User: The target is a lasso peptide biosynthesis protein from Falsiroseomonas, possibly a single domain of it.

Target sequence: MILAQARRFLETVWPEWHAERGRPLPAIPSTGTCGRSACFLQRVLAEAGQEARIRHGWFLAPGRPPARHAWVESTGLILDLTADQFGAPPLLGCPAPDARYRPGTDTADPSFQAARAVAVAAIWPRWQAATFLQSGGHPPG

Starting minibinder: MTLKEKIIKVLKDLGIPVREERVNPEMSLDRLRERAGLDEEFKKRLIKVLKKYPDPEFEKLIKEVRA

Advisor: All structures here, and the effects of each sequence change, are computed predictions rather than measurements.

User: Would P17S with R31D count as affinity-maturing?

Advisor: No, predicted affinity erodes, so the starting binder remains the working design. Binder position 17, in a loop, makes no lasting contact as proline or serine. In helix 2, Arg31 forms a salt bridge with target Asp106 but lies against the like-charged target Arg68. Asp31 instead pairs with Arg68, and packs against and hydrogen-bonds to target Thr107. That looks favorable, so the contacts don't explain the decline.

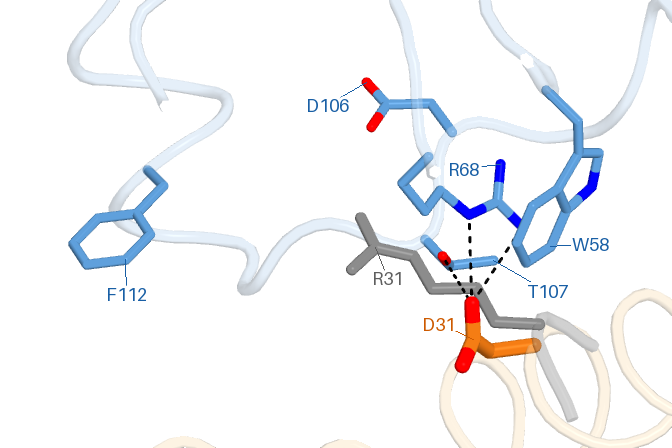
R31D near target Trp58, Arg68, Asp106 and Thr107, with the old side chain gray, the new one orange and target residues blue. These views use one predicted model apiece and draw its polar contacts as dashes; the text follows the consensus of the predictions, so the two can differ.

User: I'm tempted to drop I16V with F42H from the panel. Would I miss a better binder?

Advisor: No, predicted binding declines sharply, and the binder has no reliable placement. Neither Ile16, in a loop, nor Phe42, in helix 3, steadily touches the target beforehand. The more polar histidine might disturb the binder's own packing, but the contacts offer no explanation.

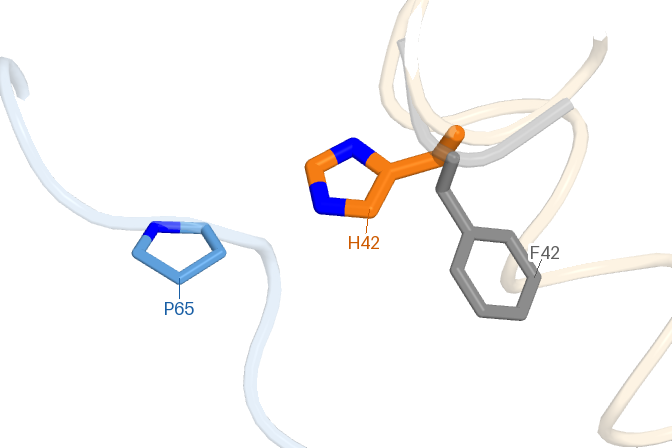
F42H near target Pro65, overlaid on the working design's pose.

User: Is L38F with D39P likely to make the binder stickier?

Advisor: No, it is predicted to be less sticky, with an uncertain binding mode. Binder Leu38, at the end of helix 2, rests against target Trp58, Pro66 and Arg102, and neighboring Asp39 touches Pro66. Phenylalanine may be too bulky there, or proline may constrain the loop awkwardly.

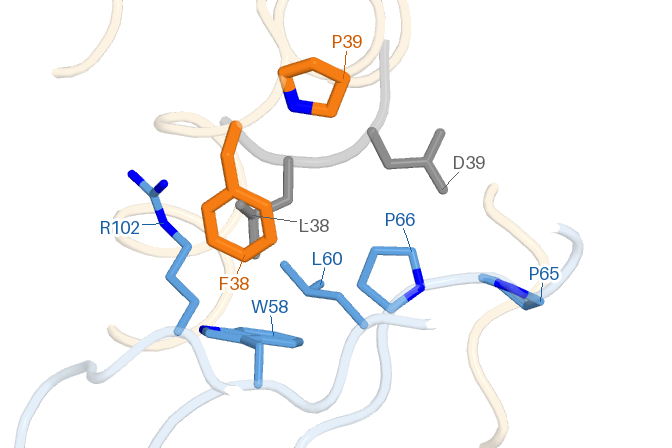
L38F and D39P with target Trp58, Pro66 and Arg102.

User: Judge the variant with R22Y and R31I: does binding drop?

Advisor: Yes, predicted binding drops steeply, and no dependable complex emerges. The binder's loop residue Arg22 only grazes target Phe112. Isoleucine at 31 cannot keep the salt bridge to target Asp106 and may suit those charged surroundings poorly, though the tyrosine could also contribute.

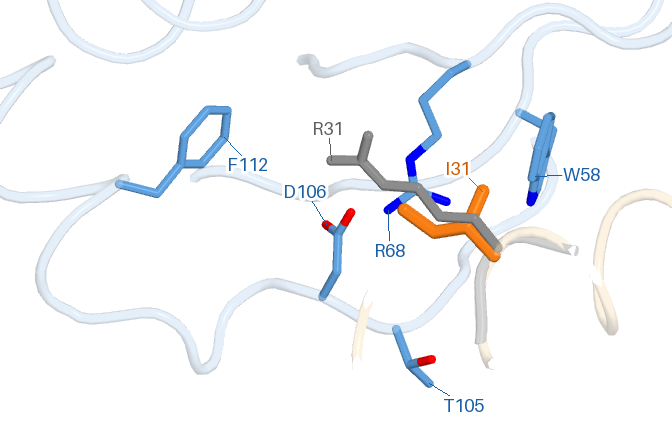
R31I near target Trp58, Arg68 and Asp106, overlaid on the working design's pose.

User: Would L38Q with K52E mature affinity?

Advisor: No, predicted affinity falls a long way, and the docking becomes unreliable. Binder Lys52, in helix 3, has no stable target contact to lose. That makes position 38 the likelier cause, since a polar amide replaces the leucine lying against the rings of target Trp58 and Pro66.

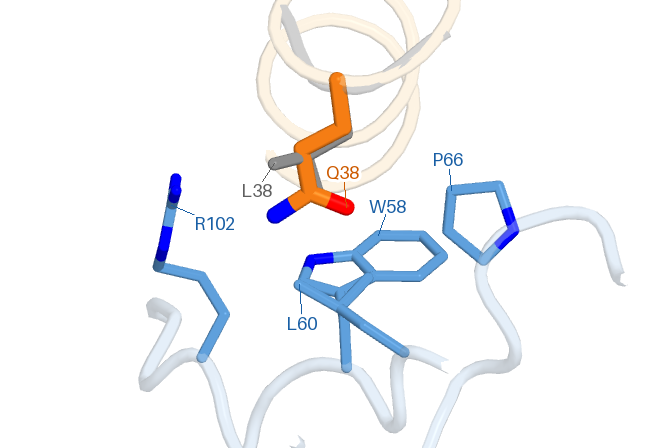
L38Q near target Trp58, Pro66 and Arg102, overlaid on the working design's pose.

User: Would skipping R31K with L38A mean missing a better binder?

Advisor: No, this variant is predicted to bind far worse, with no clear placement. Lysine keeps a positive charge beside target Arg68 while changing the group that pairs with target Asp106. Alanine removes most of the side chain that covers target Trp58 and Pro66. Either could be costly.

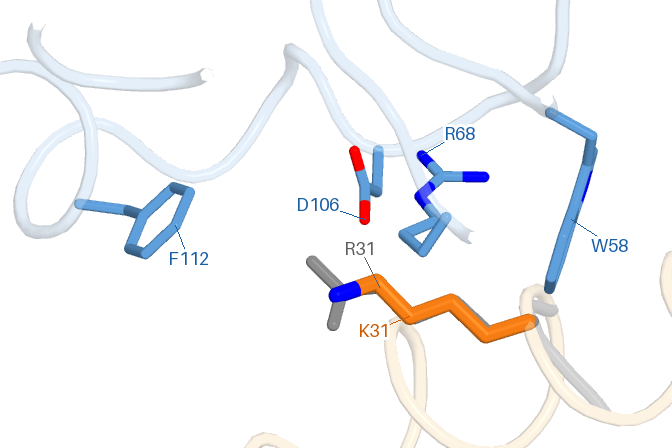
R31K near target Arg68 and Asp106, overlaid on the working design's pose.

User: Are D30L and R35M together likely to make it stickier?

Advisor: No, it is expected to be much less sticky, and its position on the target is unresolved. In binder helix 2, Asp30 just brushes target Thr105, while Arg35 lies against target Trp58. Methionine lacks arginine's flat, charged tip, which may matter beside an aromatic ring, but the two mutations can't be judged separately.

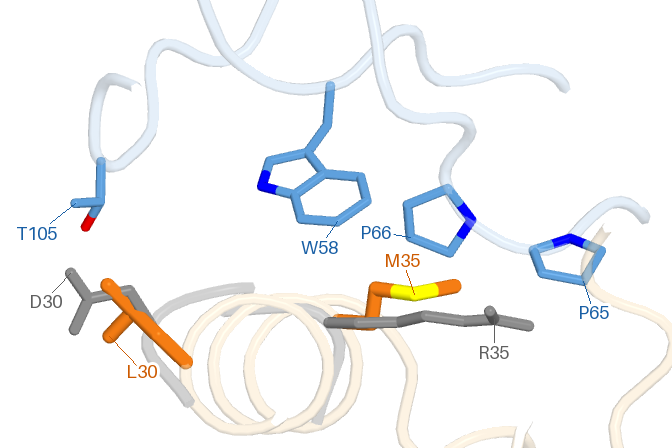
D30L and R35M with target Trp58, Pro66 and Thr105.

User: How about D30I with R31E: does binding drop?

Advisor: No, predicted binding climbs, and this becomes the working design. Where Asp30 hardly reached target Thr105, Ile30 packs against both Thr105 and Thr107, whose methyl groups suit a nonpolar neighbor. Binder Glu31 gives up the salt bridge to target Asp106 but forms one with Arg68, packs against Arg68 and Thr107, and hydrogen-bonds to Thr107. Binder Met27 loses its contact with target Asp109.

Charge reversal alone is not a sufficient explanation, because the Asp31 variant makes similar contacts and fares worse. Glutamate's longer reach, the isoleucine, or both may make the difference.

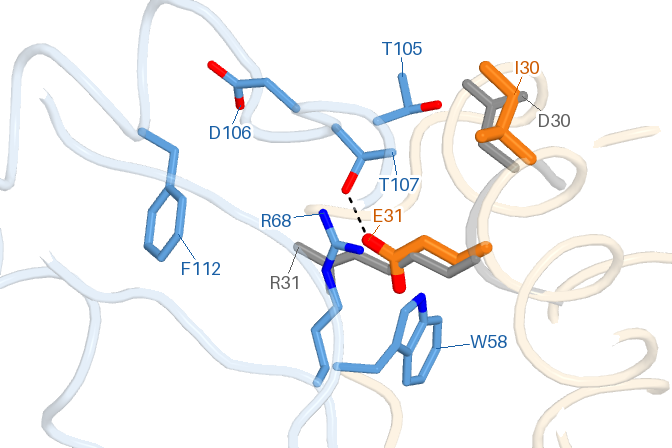
D30I and R31E with target Arg68, Thr105, Asp106 and Thr107.

User: Would adding E31Q and E34M be an affinity-maturing step?

Advisor: No, predicted affinity erodes badly, leaving no trustworthy pose. Binder Glu34, in helix 2, hydrogen-bonds to target Trp58 and Thr105, including the Thr105 backbone, packs against Trp58 and Gly104, and forms a salt bridge with Arg68. Methionine cannot reproduce that polar network. With Glu31 also neutralized, both acidic partners of target Arg68 disappear, which plausibly contributes.

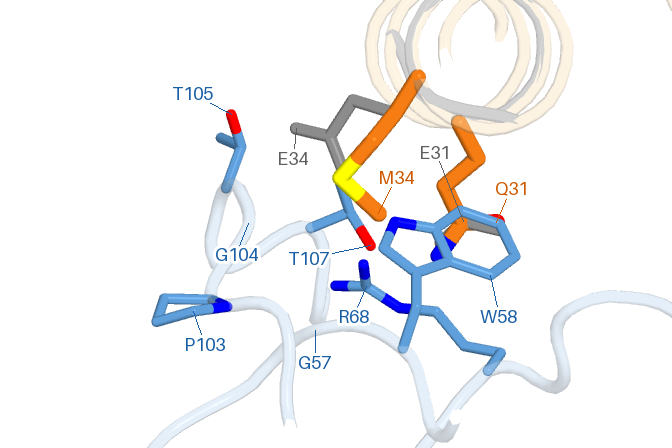
E31Q and E34M near target Trp58, Arg68, Thr105 and Thr107, overlaid on the working design's pose.

User: If I leave out I30L with R35V, do I lose a better binder?

Advisor: No, computed binding is far weaker, and the binder fails to settle in a definite place. Leucine branches differently from Ile30 and may fit target Thr105 and Thr107 less well. Valine is much shorter than Arg35, so it may leave target Trp58 uncovered, and it is also less comfortable in a helix.

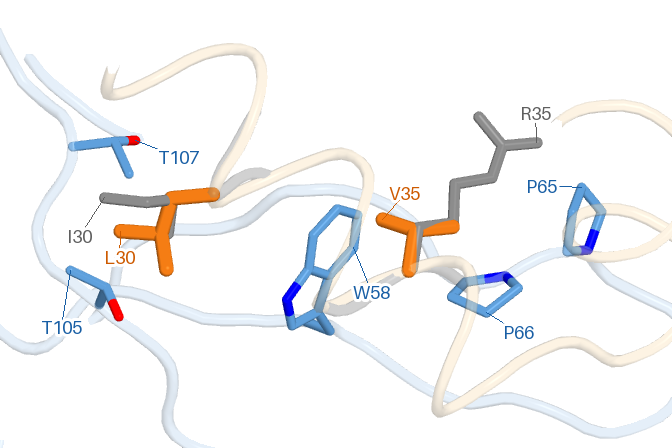
I30L and R35V near target Trp58, Thr105 and Thr107, overlaid on the working design's pose.

User: Is M27Y with R35L likely to be stickier?

Advisor: No, it is predicted to be far less sticky. In binder helix 2, Tyr27 keeps methionine's contact with target Thr107 and adds Asp109. Leu35 keeps arginine's contact with target Trp58 and adds Pro66. Binder Arg22 does lose target Phe112, but that doesn't obviously account for so large a decline. Touching more of the target need not mean fitting it better.

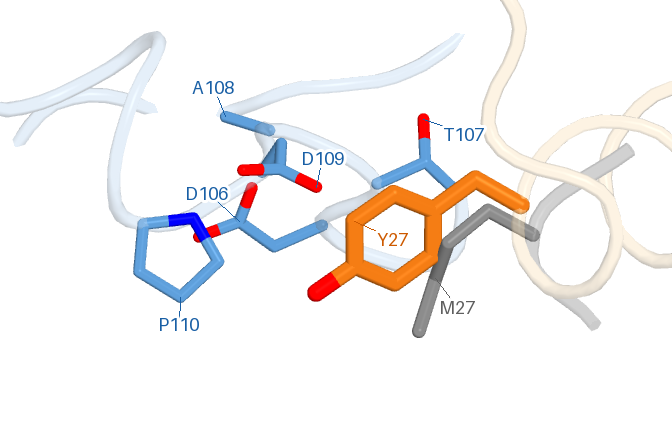
M27Y with target Thr107, Asp109 and Pro110.

User: Judge I16V with R35F: does binding drop?

Advisor: No, it rises in the prediction, and this variant is the new working design. Binder Phe35 packs against target Trp58, as arginine did, and also Pro66. Val16 now touches Trp58, whereas Ile16 had no steady contact. Binder Pro17, Arg19 and Asn24 gain packing against target Ala67, Arg23 and Asp109, respectively. Meanwhile, binder Ile30 loses target Thr105, Asp39 loses Pro66, and Glu31 loses its salt bridge to Arg68.

An aromatic face plausibly suits tryptophan and proline rings better than leucine, which reaches the same residues. Still, neither mutation is isolated, and I16V also appears in the much poorer F42H variant.

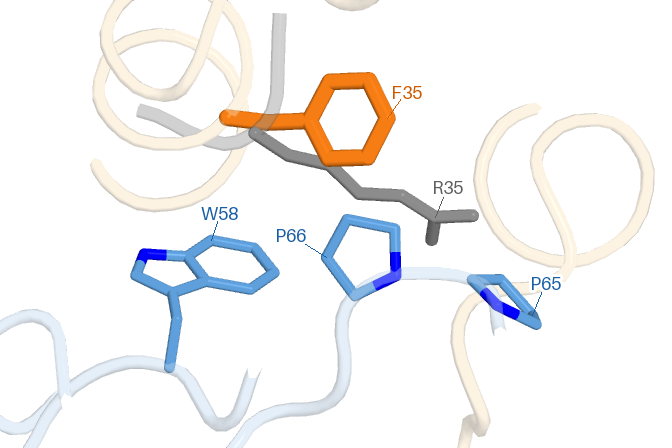
R35F with target Trp58, Pro65 and Pro66.

User: Does E34D with F35L mature affinity?

Advisor: No, predicted affinity suffers heavily, and the binding mode is lost. Aspartate keeps Glu34's charge but is one carbon shorter, perhaps too short to reach target Trp58, Thr105 and Arg68 together. Leucine also removes the binder's aromatic face from Trp58 and Pro66.

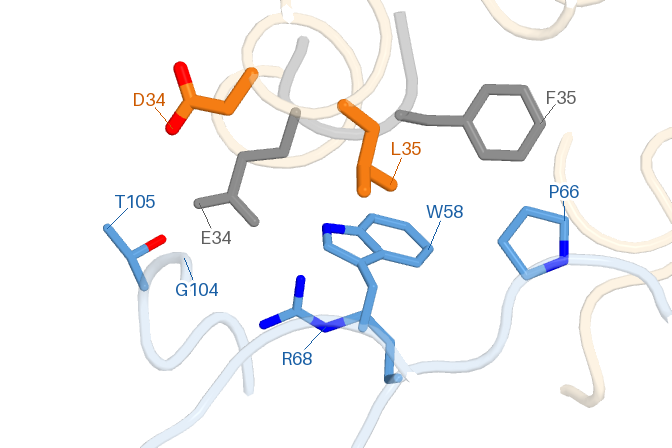
E34D and F35L near target Trp58, Pro66, Arg68 and Thr105, overlaid on the working design's pose.

User: I might set aside R22W with L38Y. Would I be passing up a better binder?

Advisor: No, binding is expected to be much worse, with no convincing arrangement. Binder Arg22 packs against target Phe112. Leu38 sits against target Trp58, Pro66 and Arg102, with a backbone hydrogen bond to Arg102. Large rings may crowd either spot, which would fit the earlier decline of the Phe38 variant.

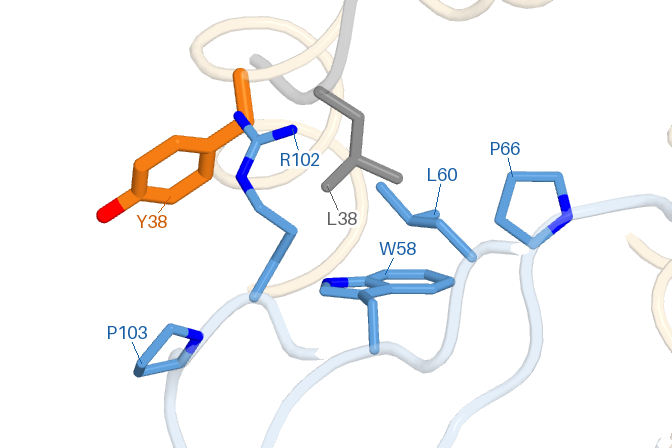
L38Y near target Trp58, Pro66 and Arg102, overlaid on the working design's pose.

User: Would P17L with E31N make the binder stickier?

Advisor: No, modelled binding weakens greatly, and the placement is uncertain. Binder Pro17 touches target Ala67, and leucine may loosen that loop. Glu31 packs against target Trp58, Arg68 and Thr107 and hydrogen-bonds to Thr107. The shorter, neutral asparagine may not span those partners.

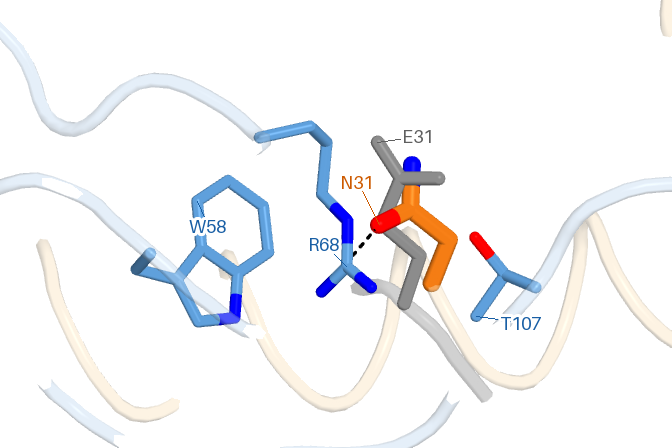
E31N with target Trp58, Arg68 and Thr107.

User: And E31A with L38I: does binding drop?

Advisor: Yes, the predicted drop is large, and no reliable complex forms. Alanine cannot make Glu31's side-chain hydrogen bond to target Thr107 and offers little packing. Isoleucine matches Leu38 in size but branches nearer the backbone, possibly spoiling the fit against target Trp58 and Pro66.

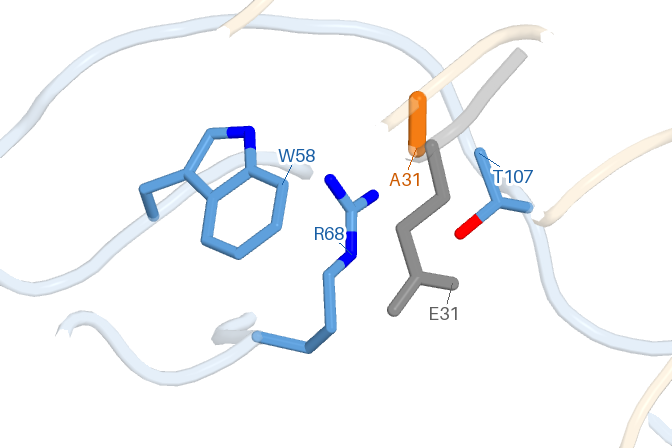
E31A near target Trp58, Arg68 and Thr107, overlaid on the working design's pose.

User: Which design comes out best overall?

Advisor: The one carrying I16V, D30I, R31E and R35F. Its interface is modelled with confidence, and it is predicted to bind far better than the starting binder.

Final sequence: MTLKEKIIKVLKDLGVPVREERVNPEMSLIELREFAGLDEEFKKRLIKVLKKYPDPEFEKLIKEVRA

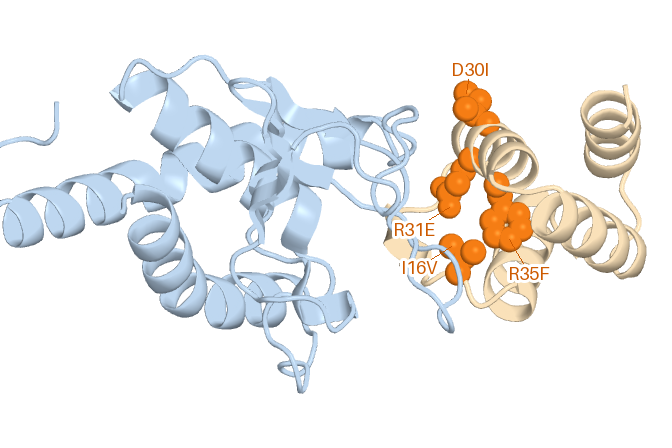
The whole final complex, with the target pale blue, the binder pale orange and the side chains that differ from the start as orange spheres.

User: So what does this target want from a binder?

Advisor: The predictions favor an interface carried by binder helix 2 and centered on target Trp58. On the nonpolar side, they favor aromatic Phe35 and aliphatic Leu38 against target Trp58 and Pro66, with binder Val16 also touching Trp58 and Phe42 touching Pro66.

On the polar side, they favor long acidic side chains: binder Glu34 links target Trp58, Thr105 and Arg68, while Glu31 packs against Arg68 and hydrogen-bonds to Thr107. Binder Met27 and Ile30 add nonpolar packing on Thr107. Around the edge, binder Pro17, Arg22 and Asn24 meet target Ala67, Phe112 and Asp109.

The predictions discourage shortening or neutralizing either glutamate, placing leucine at 30, using methionine, valine or leucine at 35, and replacing Leu38, even with isoleucine. Because every variant changes two residues, these preferences are inferences from pairs of mutations.